FliW, a flagellar assembly factor from Bacillota, presents a site where greasy side chains lie among charged ones. A binder has to bury the oily surface without stranding those charges away from water or a partner. Here the candidate is a 91-residue minibinder with five helices. Every complex is a computer model, so the binding outcomes are predictions too, not measurements.

Target sequence: MKLNTKHFGEIEIDENRIITFPDGLLAFENNKKFIIIDNPDQEIPFQWLQSIDDPDLAFVIINPFIFKKDYEFDIPKAVVKKLEIQEEKDVAVYSIVVVPDDITKMTANLSGPVIINTKSKIGKQIVLEDSRYSTKHYILEELKQGQVE

Starting binder: MSPSELIERFFEEVEERASEESEERNRRNSERSLRRGLSEDALDSVARRLYYILKFAYRMTGGKDELVRELLSLSEEEFRRAVREYLRRHR

Folding the sequences together gives this model.
């Protein structure tokens, strides 16, 4: 199918790649269908979560393990069931990123991870009740400080 | 300016900006874990990730950050070497 987007113009997408968010995203509860758009430069770790229904709505996302190796949380059993998660290998975790004009202030939301079952194509944004994580983690500072193997 | 000087100035700005905006939470999480003997592969992995993170952020902000422009004018090899040297001195 063809999809109009603000940032990428008209693109051709496979309808099998559409991810359903039955509850939408936080503050965007009515936007329930998204697609992940890969960066053309495969070495760049950022992607976009593009709304199917709103050409102007896309989120910059990153796998948080890229900059925060000790990131950890349990997925609630109700969410495991709702997303039809059967195996860990089918779970993708993303953090929504804000890229302001001052690059040093680029942040990731680690308290509100986006969970996607890549097999069922069902996703949900959850809220963590863990004081280690906030909505504004400075990616560059985290990368400098916390990259222990 | 040498690659090493560019990297030092960049990380000074990172620390300054982070401290200014997240004092309370960052105070608890800002203590650096200094690990003697971090492998050269681990340092290079950080350097590679930083390079491509900056490449993205620079594009997303319209190419306006002059310091990051200078950093990205280095070859990837030069950039990663300078970052590894910085991380070695500060681990």
């Amino acid at each position: 199918m063809k999809l109009n987007t603000k940032h990428f113009g008209e693109i051709e997408i496979d309808e099998n790649r559409i991810i359903t968010f039955p509850d939408g995203l936080l503050a965007f509860e009515n936007n329930k269908k998204f697609i992940i758009i890969d960066n053309p430069d495969q070495e760049i770790p950022f992607q976009w979560l593009q709304s199917i229904d709103d050409p102007d709505l896309a989120f910059v996302i990153i796998n948080p393990f890229i900059f925060k190796k000790d990131y950890e949380f349990d997925i609630p059993k109700a969410v495991v069931k709702k997303l039809e998660i059967q195996e860990e290998k089918d779970v993708a975790v993303y953090s929504i990123v804000v890229v302001p004009d001052d690059i040093t202030k680029m942040t990731a939301n680690l308290s509100g991870p986006v969970i996607i079952n890549t097999k069922s194509k069902i996703g949900k944004q959850i809220v963590l009740e863990d004081s280690r994580y906030s909505t504004k983690h400075y990616i560059l500072e985290e990368l400098k400080q916390g990259q222990v193997e | 300016m040498s690659p090493s000087e560019l990297i030092e100035r960049f990380f000074e700005e990172v620390e300054e900006r982070a401290s200014e905006e997240s004092e309370e939470r960052n105070r608890r999480n800002s203590e650096r874990s200094l690990r003697r003997g971090l492998s050269e592969d681990a340092l290079d992995s950080v350097a590679r990730r930083l390079y491509y993170i900056l490449k993205f952020a620079y594009r997303m902000t319209g190419g306006k950050d002059e310091l990051v422009r200078e950093l990205l004018s280095l070859s990837e090899e030069e950039f990663r070497r300078a970052v590894r040297e910085y991380l070695r001195r500060h681990r």

All mutations are in the binder. Each variant is compared with the template, the best design so far.

## Variant 1

What happens on changing serine 22 to glycine, alanine 42 to valine, arginine 48 to threonine and phenylalanine 56 to leucine?

Prediction: The effect is strongly negative, and no reliable complex emerges. In the template, Phe56 on helix 3 nestles among target Ile44, Phe46, Trp48 and Val60. Leucine may underfill that pocket, although glycine could also loosen helix 2.

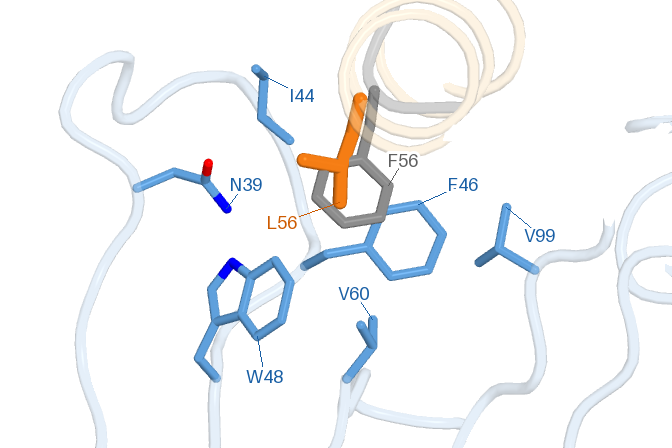
Phenylalanine 56 to leucine near target Ile44, Phe46, Trp48 and Val60, with the old side chain gray, the new orange and the target blue. The close-ups each come from a single predicted structure, whose polar contacts are dashed; the text follows the consensus of the predictions, so the two can differ.

## Variant 2

How does the binder fare with glutamate 21 to aspartate and glutamate 24 to tyrosine?

Prediction: The pair is computed to be favorable and becomes the template. Loop residue Asp21 keeps the hydrogen bond to target Tyr138 and adds a salt bridge to Lys136. On helix 2, where Glu24 has no lasting contact, tyrosine lies against target His137, Tyr138, Glu141 and Glu142, hydrogen-bonding to the last. A ring with a polar tip plausibly suits this mixed surface, though either mutation may contribute.

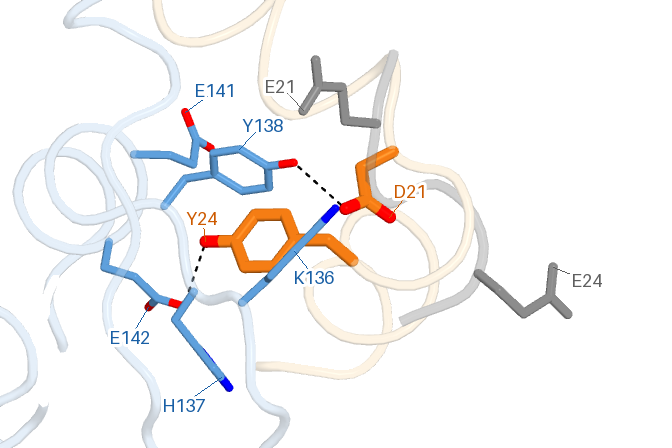
Glutamate 21 to aspartate and glutamate 24 to tyrosine near target Lys136, Tyr138 and Glu142, with the old binder laid onto the new pose.

## Variant 3

What follows from phenylalanine 11 to valine, aspartate 21 to arginine, arginine 27 to valine and arginine 32 to lysine?

Prediction: The set is computed to be highly unfavorable. Arg21 gives up both the salt bridge to target Lys136 and the hydrogen bond to Tyr138. On helix 2, Val27 cannot replace arginine's hydrogen bonds to target Ser131 and Ser134. These polar losses are likely culprits, since Val11 still touches target Lys144 and position 32 has no steady partner.

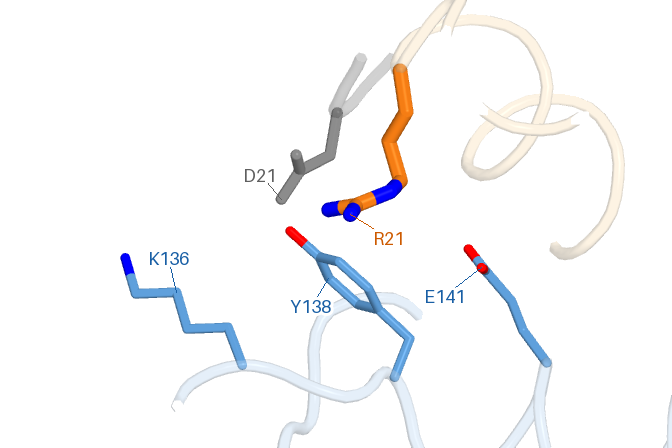
Aspartate 21 to arginine near target Lys136, Tyr138 and Glu141.

## Variant 4

What about leucine 38 to tyrosine with arginine 59 to glutamate?

Prediction: The effect is about neutral, so the template stays. Loop residue 38 trades packing on target Val148 for packing and a hydrogen bond with Gln147, perhaps an even exchange. On helix 3, Arg59 only grazes the target, leaving little to lose.

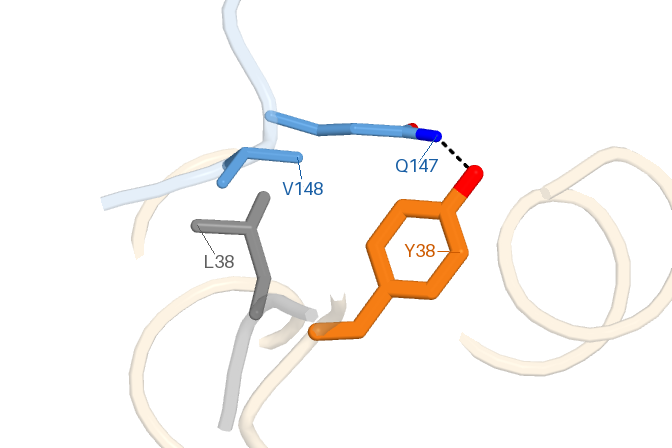
Leucine 38 to tyrosine beside target Gln147 and Val148.

## Variant 5

Where do tyrosine 24 to isoleucine, tyrosine 52 to tryptophan, isoleucine 53 to leucine and phenylalanine 56 to leucine lead?

Prediction: The effect is sharply negative, with no dependable pose. In the template, Tyr52, Ile53 and Phe56 of helix 3 cover the target from Glu43 to Phe46. The replacements are all hydrophobic, so shape may matter here, but the Tyr24 ring disappears too.

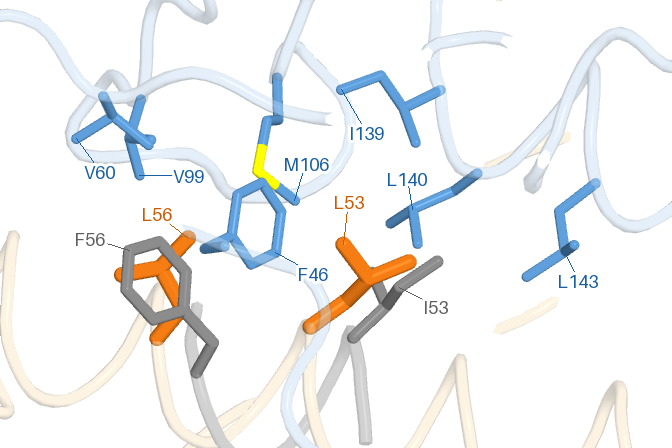
Isoleucine 53 to leucine and phenylalanine 56 to leucine near target Phe46, Val60 and Met106.

## Variant 6

What comes of leucine 34 to isoleucine and phenylalanine 56 to tyrosine?

Prediction: The pair is computed to be unfavorable. On helix 2, Ile34 retains only a trace of leucine's packing on target Gly146 and Val148. Tyr56 keeps phenylalanine's neighbors but brings a hydroxyl into an oily pocket with no evident partner. Either could be costly.

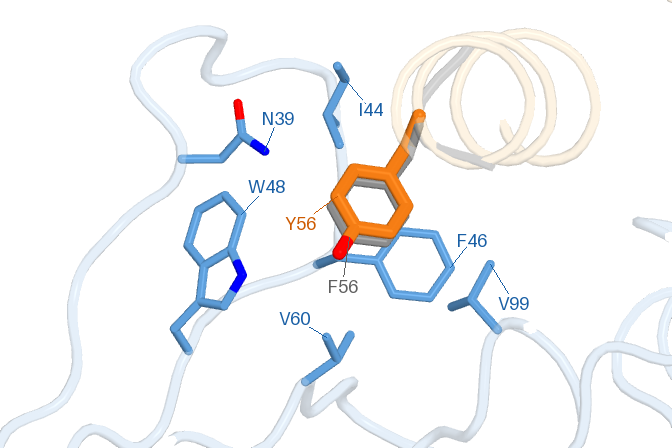
Phenylalanine 56 to tyrosine among target Ile44, Phe46, Trp48 and Val60.

## Variant 7

How do glutamate 31 to glutamine and lysine 55 to arginine play out?

Prediction: The effect is essentially nil, and neither is kept. Arg55 on helix 3 preserves the salt bridge to target Asp41. Gln31 on helix 2 loses the one to target Lys68, which therefore looks dispensable.

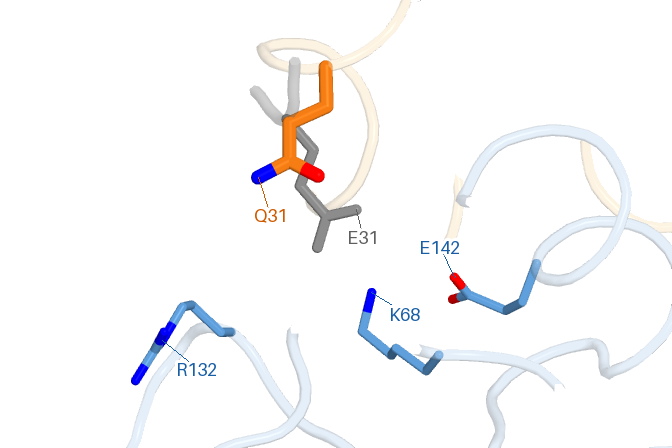
Glutamate 31 to glutamine near target Lys68, Arg132 and Glu142.

## Variant 8

What results from arginine 27 to glutamate, arginine 28 to alanine, alanine 42 to proline and valine 68 to leucine?

Prediction: The combination is computed to be very unfavorable. Helix 2 loses Arg27's hydrogen bonds and Arg28's salt bridge to target Glu142, probably weakening its grip. Proline may also disturb helix 3, while Leu68 on helix 4 still meets target Ile103.

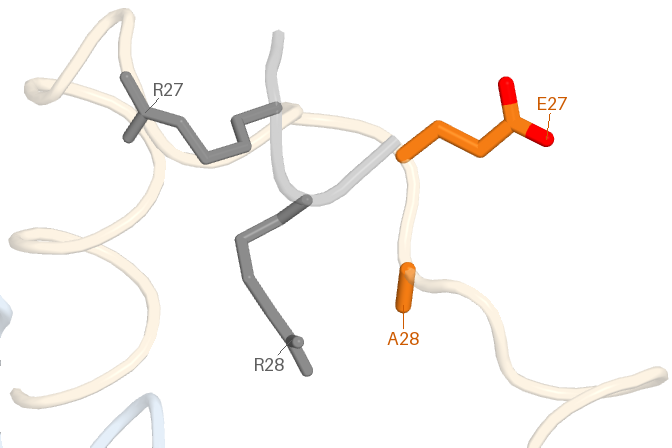
Arginine 27 to glutamate and arginine 28 to alanine, with the old binder laid onto the new pose and no target residue near enough to draw.

## Variant 9

What do tyrosine 52 to histidine and arginine 59 to lysine do?

Prediction: The pair is computed to be roughly neutral and is not adopted. His52 rests on target Glu43 and Ile44 as tyrosine does, suggesting that a smaller ring suffices. Position 59 loses only a glancing contact.

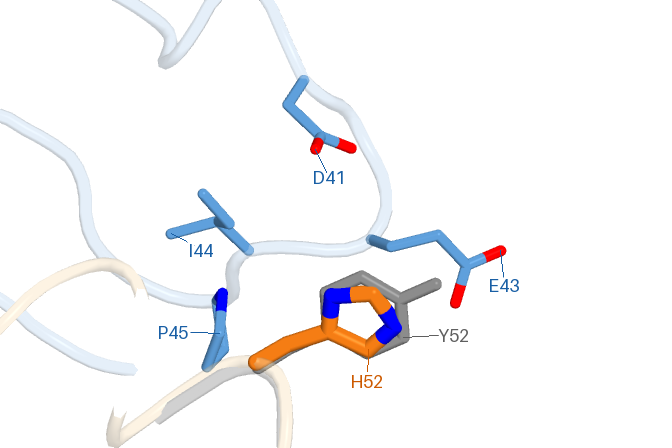
Tyrosine 52 to histidine beside target Glu43 and Ile44.

## Variant 10

What is the effect of alanine 18 to valine, arginine 27 to lysine, glutamate 31 to phenylalanine and valine 46 to leucine?

Prediction: It is negative. Lys27 keeps the charge but loses the hydrogen bonds, hinting that arginine's branched tip matters. Phe31 swaps its salt bridge for packing on target Ser131 and Arg132. Val18 on helix 1 keeps its neighbors and Leu46 on helix 3 adds target Val148, without rescuing the variant.

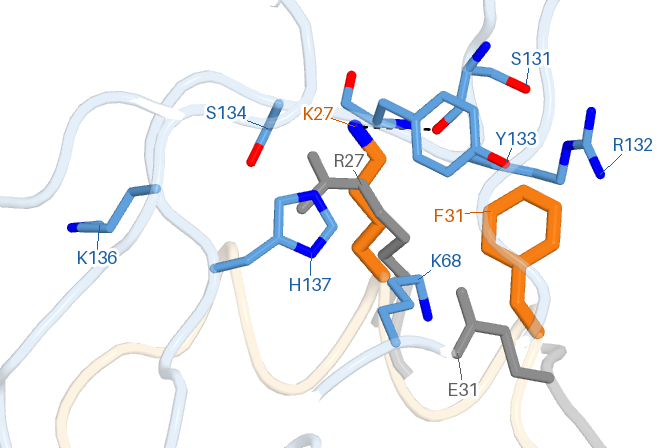
Arginine 27 to lysine and glutamate 31 to phenylalanine near target Lys68, Ser131, Arg132 and Ser134.

## Variant 11

How does the design respond to phenylalanine 10 to tryptophan, arginine 17 to glutamate, tyrosine 24 to isoleucine and aspartate 65 to tyrosine?

Prediction: The effect is heavily negative. On helix 1, Glu17 turns a salt bridge with target Asp102 into likely repulsion, and nearby Val14 loses its packing. Ile24 has no steady contact. Trp10 and loop residue Tyr65 touch more of the target, apparently too little to compensate.

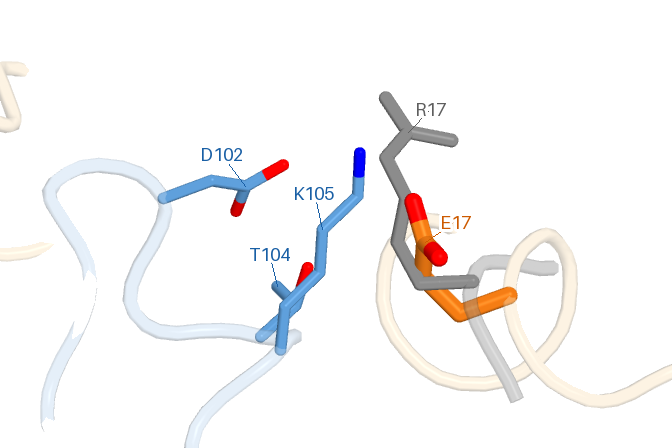
Arginine 17 to glutamate near target Asp102, Thr104 and Lys105.

## Variant 12

What happens with glutamate 13 to leucine and tyrosine 24 to glutamate?

Prediction: These mutations are computed to be unfavorable. Position 13 on helix 1 just brushes target Thr104 either way, so the lost Tyr24 contacts are the likelier cause. Asp21's salt bridge and Arg27's bond to target Ser134 also vanish, suggesting that the ring steadies its neighbors.

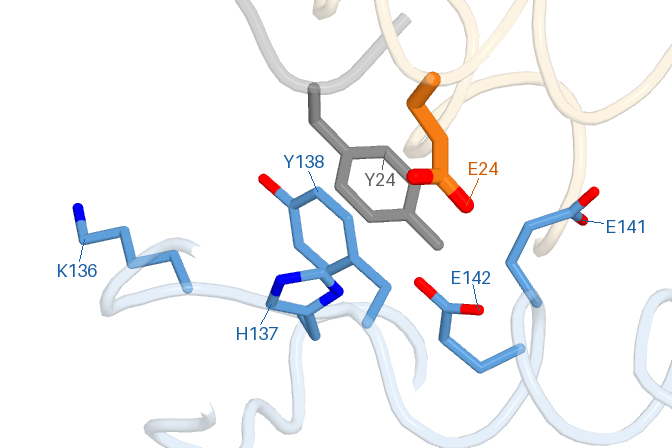
Tyrosine 24 to glutamate near target His137, Tyr138, Glu141 and Glu142.

## Variant 13

What about phenylalanine 11 to valine, arginine 48 to tyrosine, phenylalanine 56 to leucine and arginine 59 to tyrosine?

Prediction: The effect is severely negative, leaving no trustworthy pose. Tyrosine cannot reproduce Arg48's salt bridge from helix 3 to target Glu43. Leu56 again accompanies a lost pose, which casts suspicion on it, though it never appears alone.

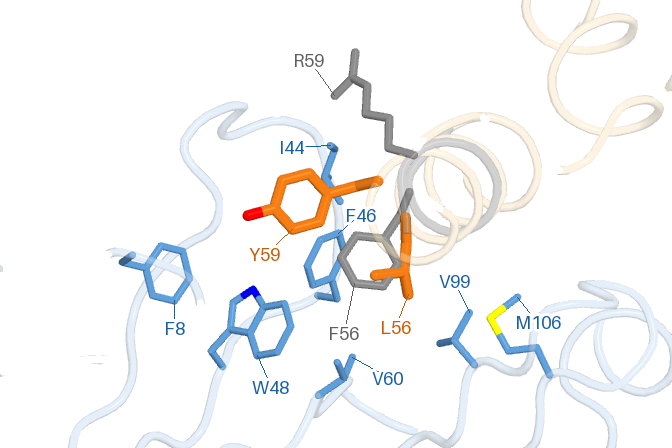
Phenylalanine 56 to leucine and arginine 59 to tyrosine near target Ile44, Phe46, Trp48 and Val60.

## Variant 14

What follows from glutamate 13 to serine, arginine 48 to glutamine, alanine 57 to glutamate and leucine 87 to alanine?

Prediction: The set is computed to be strongly unfavorable, and the binder finds no convincing placement. The template's Ala57 on helix 3 sits against target Ile103 and Met106, where a larger, charged group probably fits badly. Arg48's charge also goes, and trimming Leu87 could loosen helix 5.

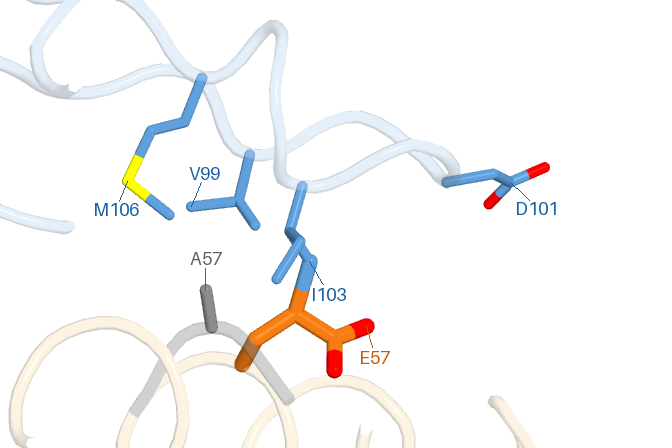
Alanine 57 to glutamate near target Val99, Asp101, Ile103 and Met106.

## Variant 15

Where do glutamate 13 to tyrosine, tyrosine 52 to glutamine, isoleucine 53 to valine and phenylalanine 56 to tyrosine leave the binder?

Prediction: The effect is negative by a wide margin. Tyr13 and Gln52 gain hydrogen bonds to target Asp102 and Glu43, respectively. However, Gln52 leaves target Ile44, Val53 trades Pro45 for Leu143, and Tyr56 again brings a hydroxyl into the pocket. The new bonds seemingly cannot repay the disturbed packing.

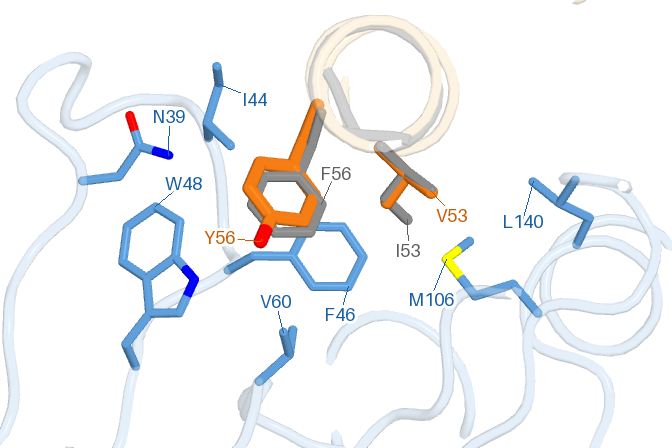
Phenylalanine 56 to tyrosine and isoleucine 53 to valine near target Ile44, Phe46, Trp48 and Val60.

## Variant 16

What comes of phenylalanine 11 to methionine, leucine 38 to tyrosine, arginine 49 to leucine and tyrosine 58 to phenylalanine?

Prediction: The effect is positive, and all four enter the template. On helix 3, Arg49 hydrogen-bonds to the backbone of target Ile66 but holds a positive charge near Lys69. Leucine drops both and packs on target Pro45, Ile66 and Leu143, plausibly a better match. Tyr38 now hydrogen-bonds to the target's Leu143 backbone as well as Gln147, while positions 11 and 58 keep their contacts. No single mutation can claim the gain.

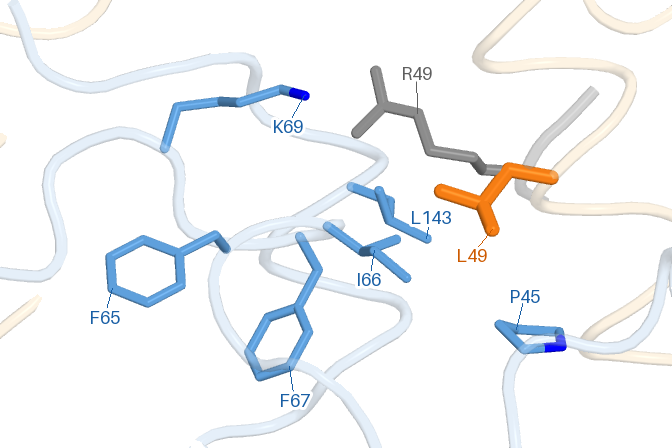
Arginine 49 to leucine near target Pro45, Ile66, Lys69 and Leu143.

## Variant 17

How do glutamate 15 to methionine, glutamate 20 to isoleucine, glutamate 31 to alanine and alanine 57 to leucine fare?

Prediction: They are computed to be highly unfavorable, with no credible pose. Met15 on helix 1 cannot form glutamate's salt bridge to target Lys144, and Leu57 may crowd target Ile103. Both are likelier causes than the others, as Glu20 hardly reaches the target and Glu31's charge appears expendable.

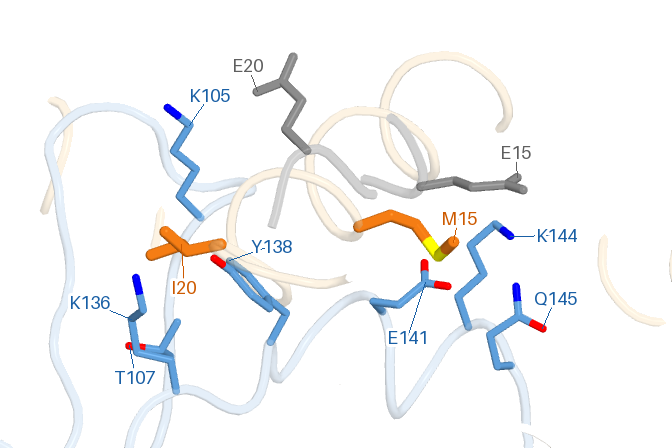
Glutamate 15 to methionine and glutamate 20 to isoleucine near target Lys105 and Lys144, with the variant laid onto the earlier design's pose.

## Variant 18

What do alanine 18 to lysine and phenylalanine 58 to isoleucine bring?

Prediction: A large negative effect. Lys18 gains a salt bridge to target Glu141, but it leaves Tyr138, and binder Arg28 loses its own bridge to that glutamate. A long side chain may crowd this spot. Ile58 packs on target Ile103, though losing the ring could unsettle the binder's fold.

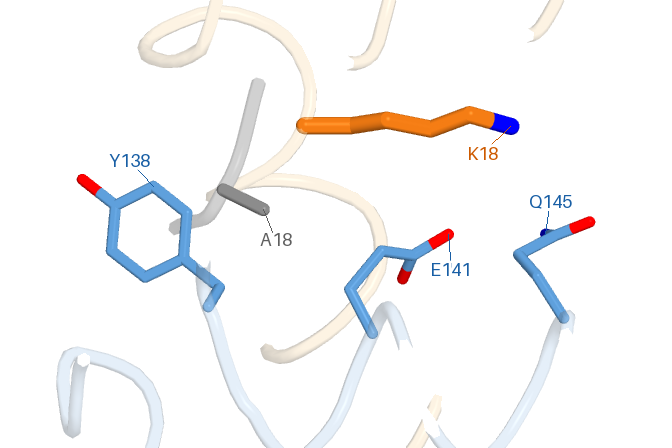
Alanine 18 to lysine near target Tyr138, Glu141 and Gln145.

## Variant 19

What results from tyrosine 24 to leucine and phenylalanine 58 to glutamate?

Prediction: The pair is computed to be very unfavorable. Leu24 retains only target Tyr138 and cannot hydrogen-bond to Glu142. Position 58 on helix 3 scarcely meets the target before or after, so contacts do not explain any cost there.

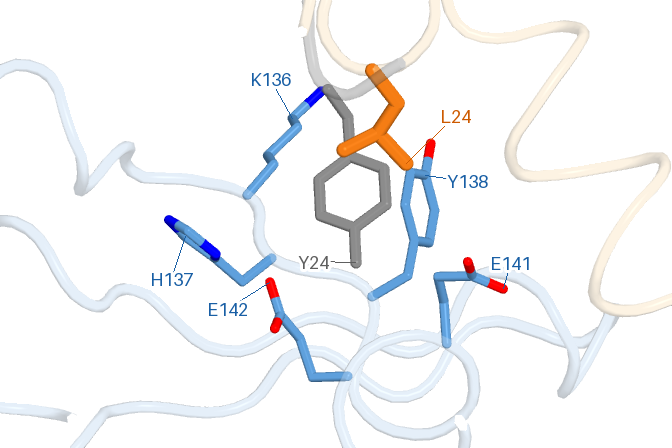
Tyrosine 24 to leucine near target His137, Tyr138, Glu141 and Glu142.

## What the target asks for

The best design is variant 16, which also carries the mutations of variant 2. It is computed to be far more favorable than the start, with a confidently modeled interface.

Final binder: MSPSELIERFMEEVEERASEDSEYRNRRNSERSLRRGYSEDALDSVARLLYYILKFAFRMTGGKDELVRELLSLSEEEFRRAVREYLRRHR

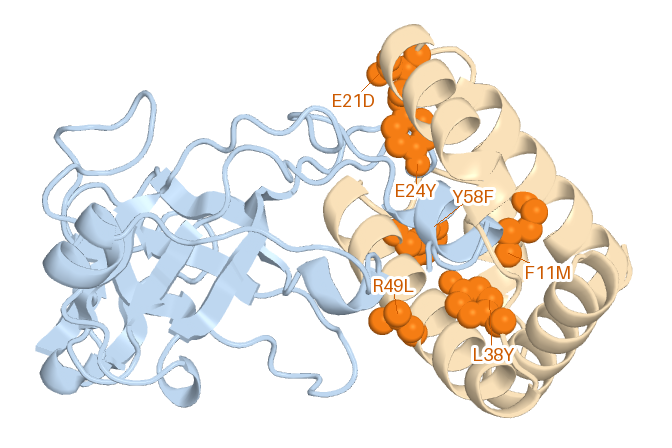
The final complex, with the target pale blue, the binder pale orange and the side chains that differ from the start as orange spheres.

On helix 3, the predictions favor a close nonpolar fit: Phe56 in the target's Ile44, Phe46, Trp48 and Val60 pocket, Ile53 on Phe46, small Ala57 against Ile103, and Leu49 on Pro45, Ile66 and Leu143. Binder position 52 accepts tyrosine or histidine.

Along the target's stretch from His137 to Glu142, they favor the binder's Tyr24 ring, supported by Asp21 and small Ala18. Around these, binder charges meet complementary target groups: Glu15 with Lys144, Arg17 with Asp102, Arg28 with Glu141, Arg48 with Glu43, and lysine or arginine 55 with Asp41. Binder Arg27 hydrogen-bonds to target Ser134.

The predictions argue against leucine or tyrosine at binder position 56, bulk at 18 or 57, loss of the ring at 24, and charge reversal at 17, 21 or 27. Because the mutations come in groups, each of these preferences is an inference, firmest at 24 and 56, where the pattern recurs.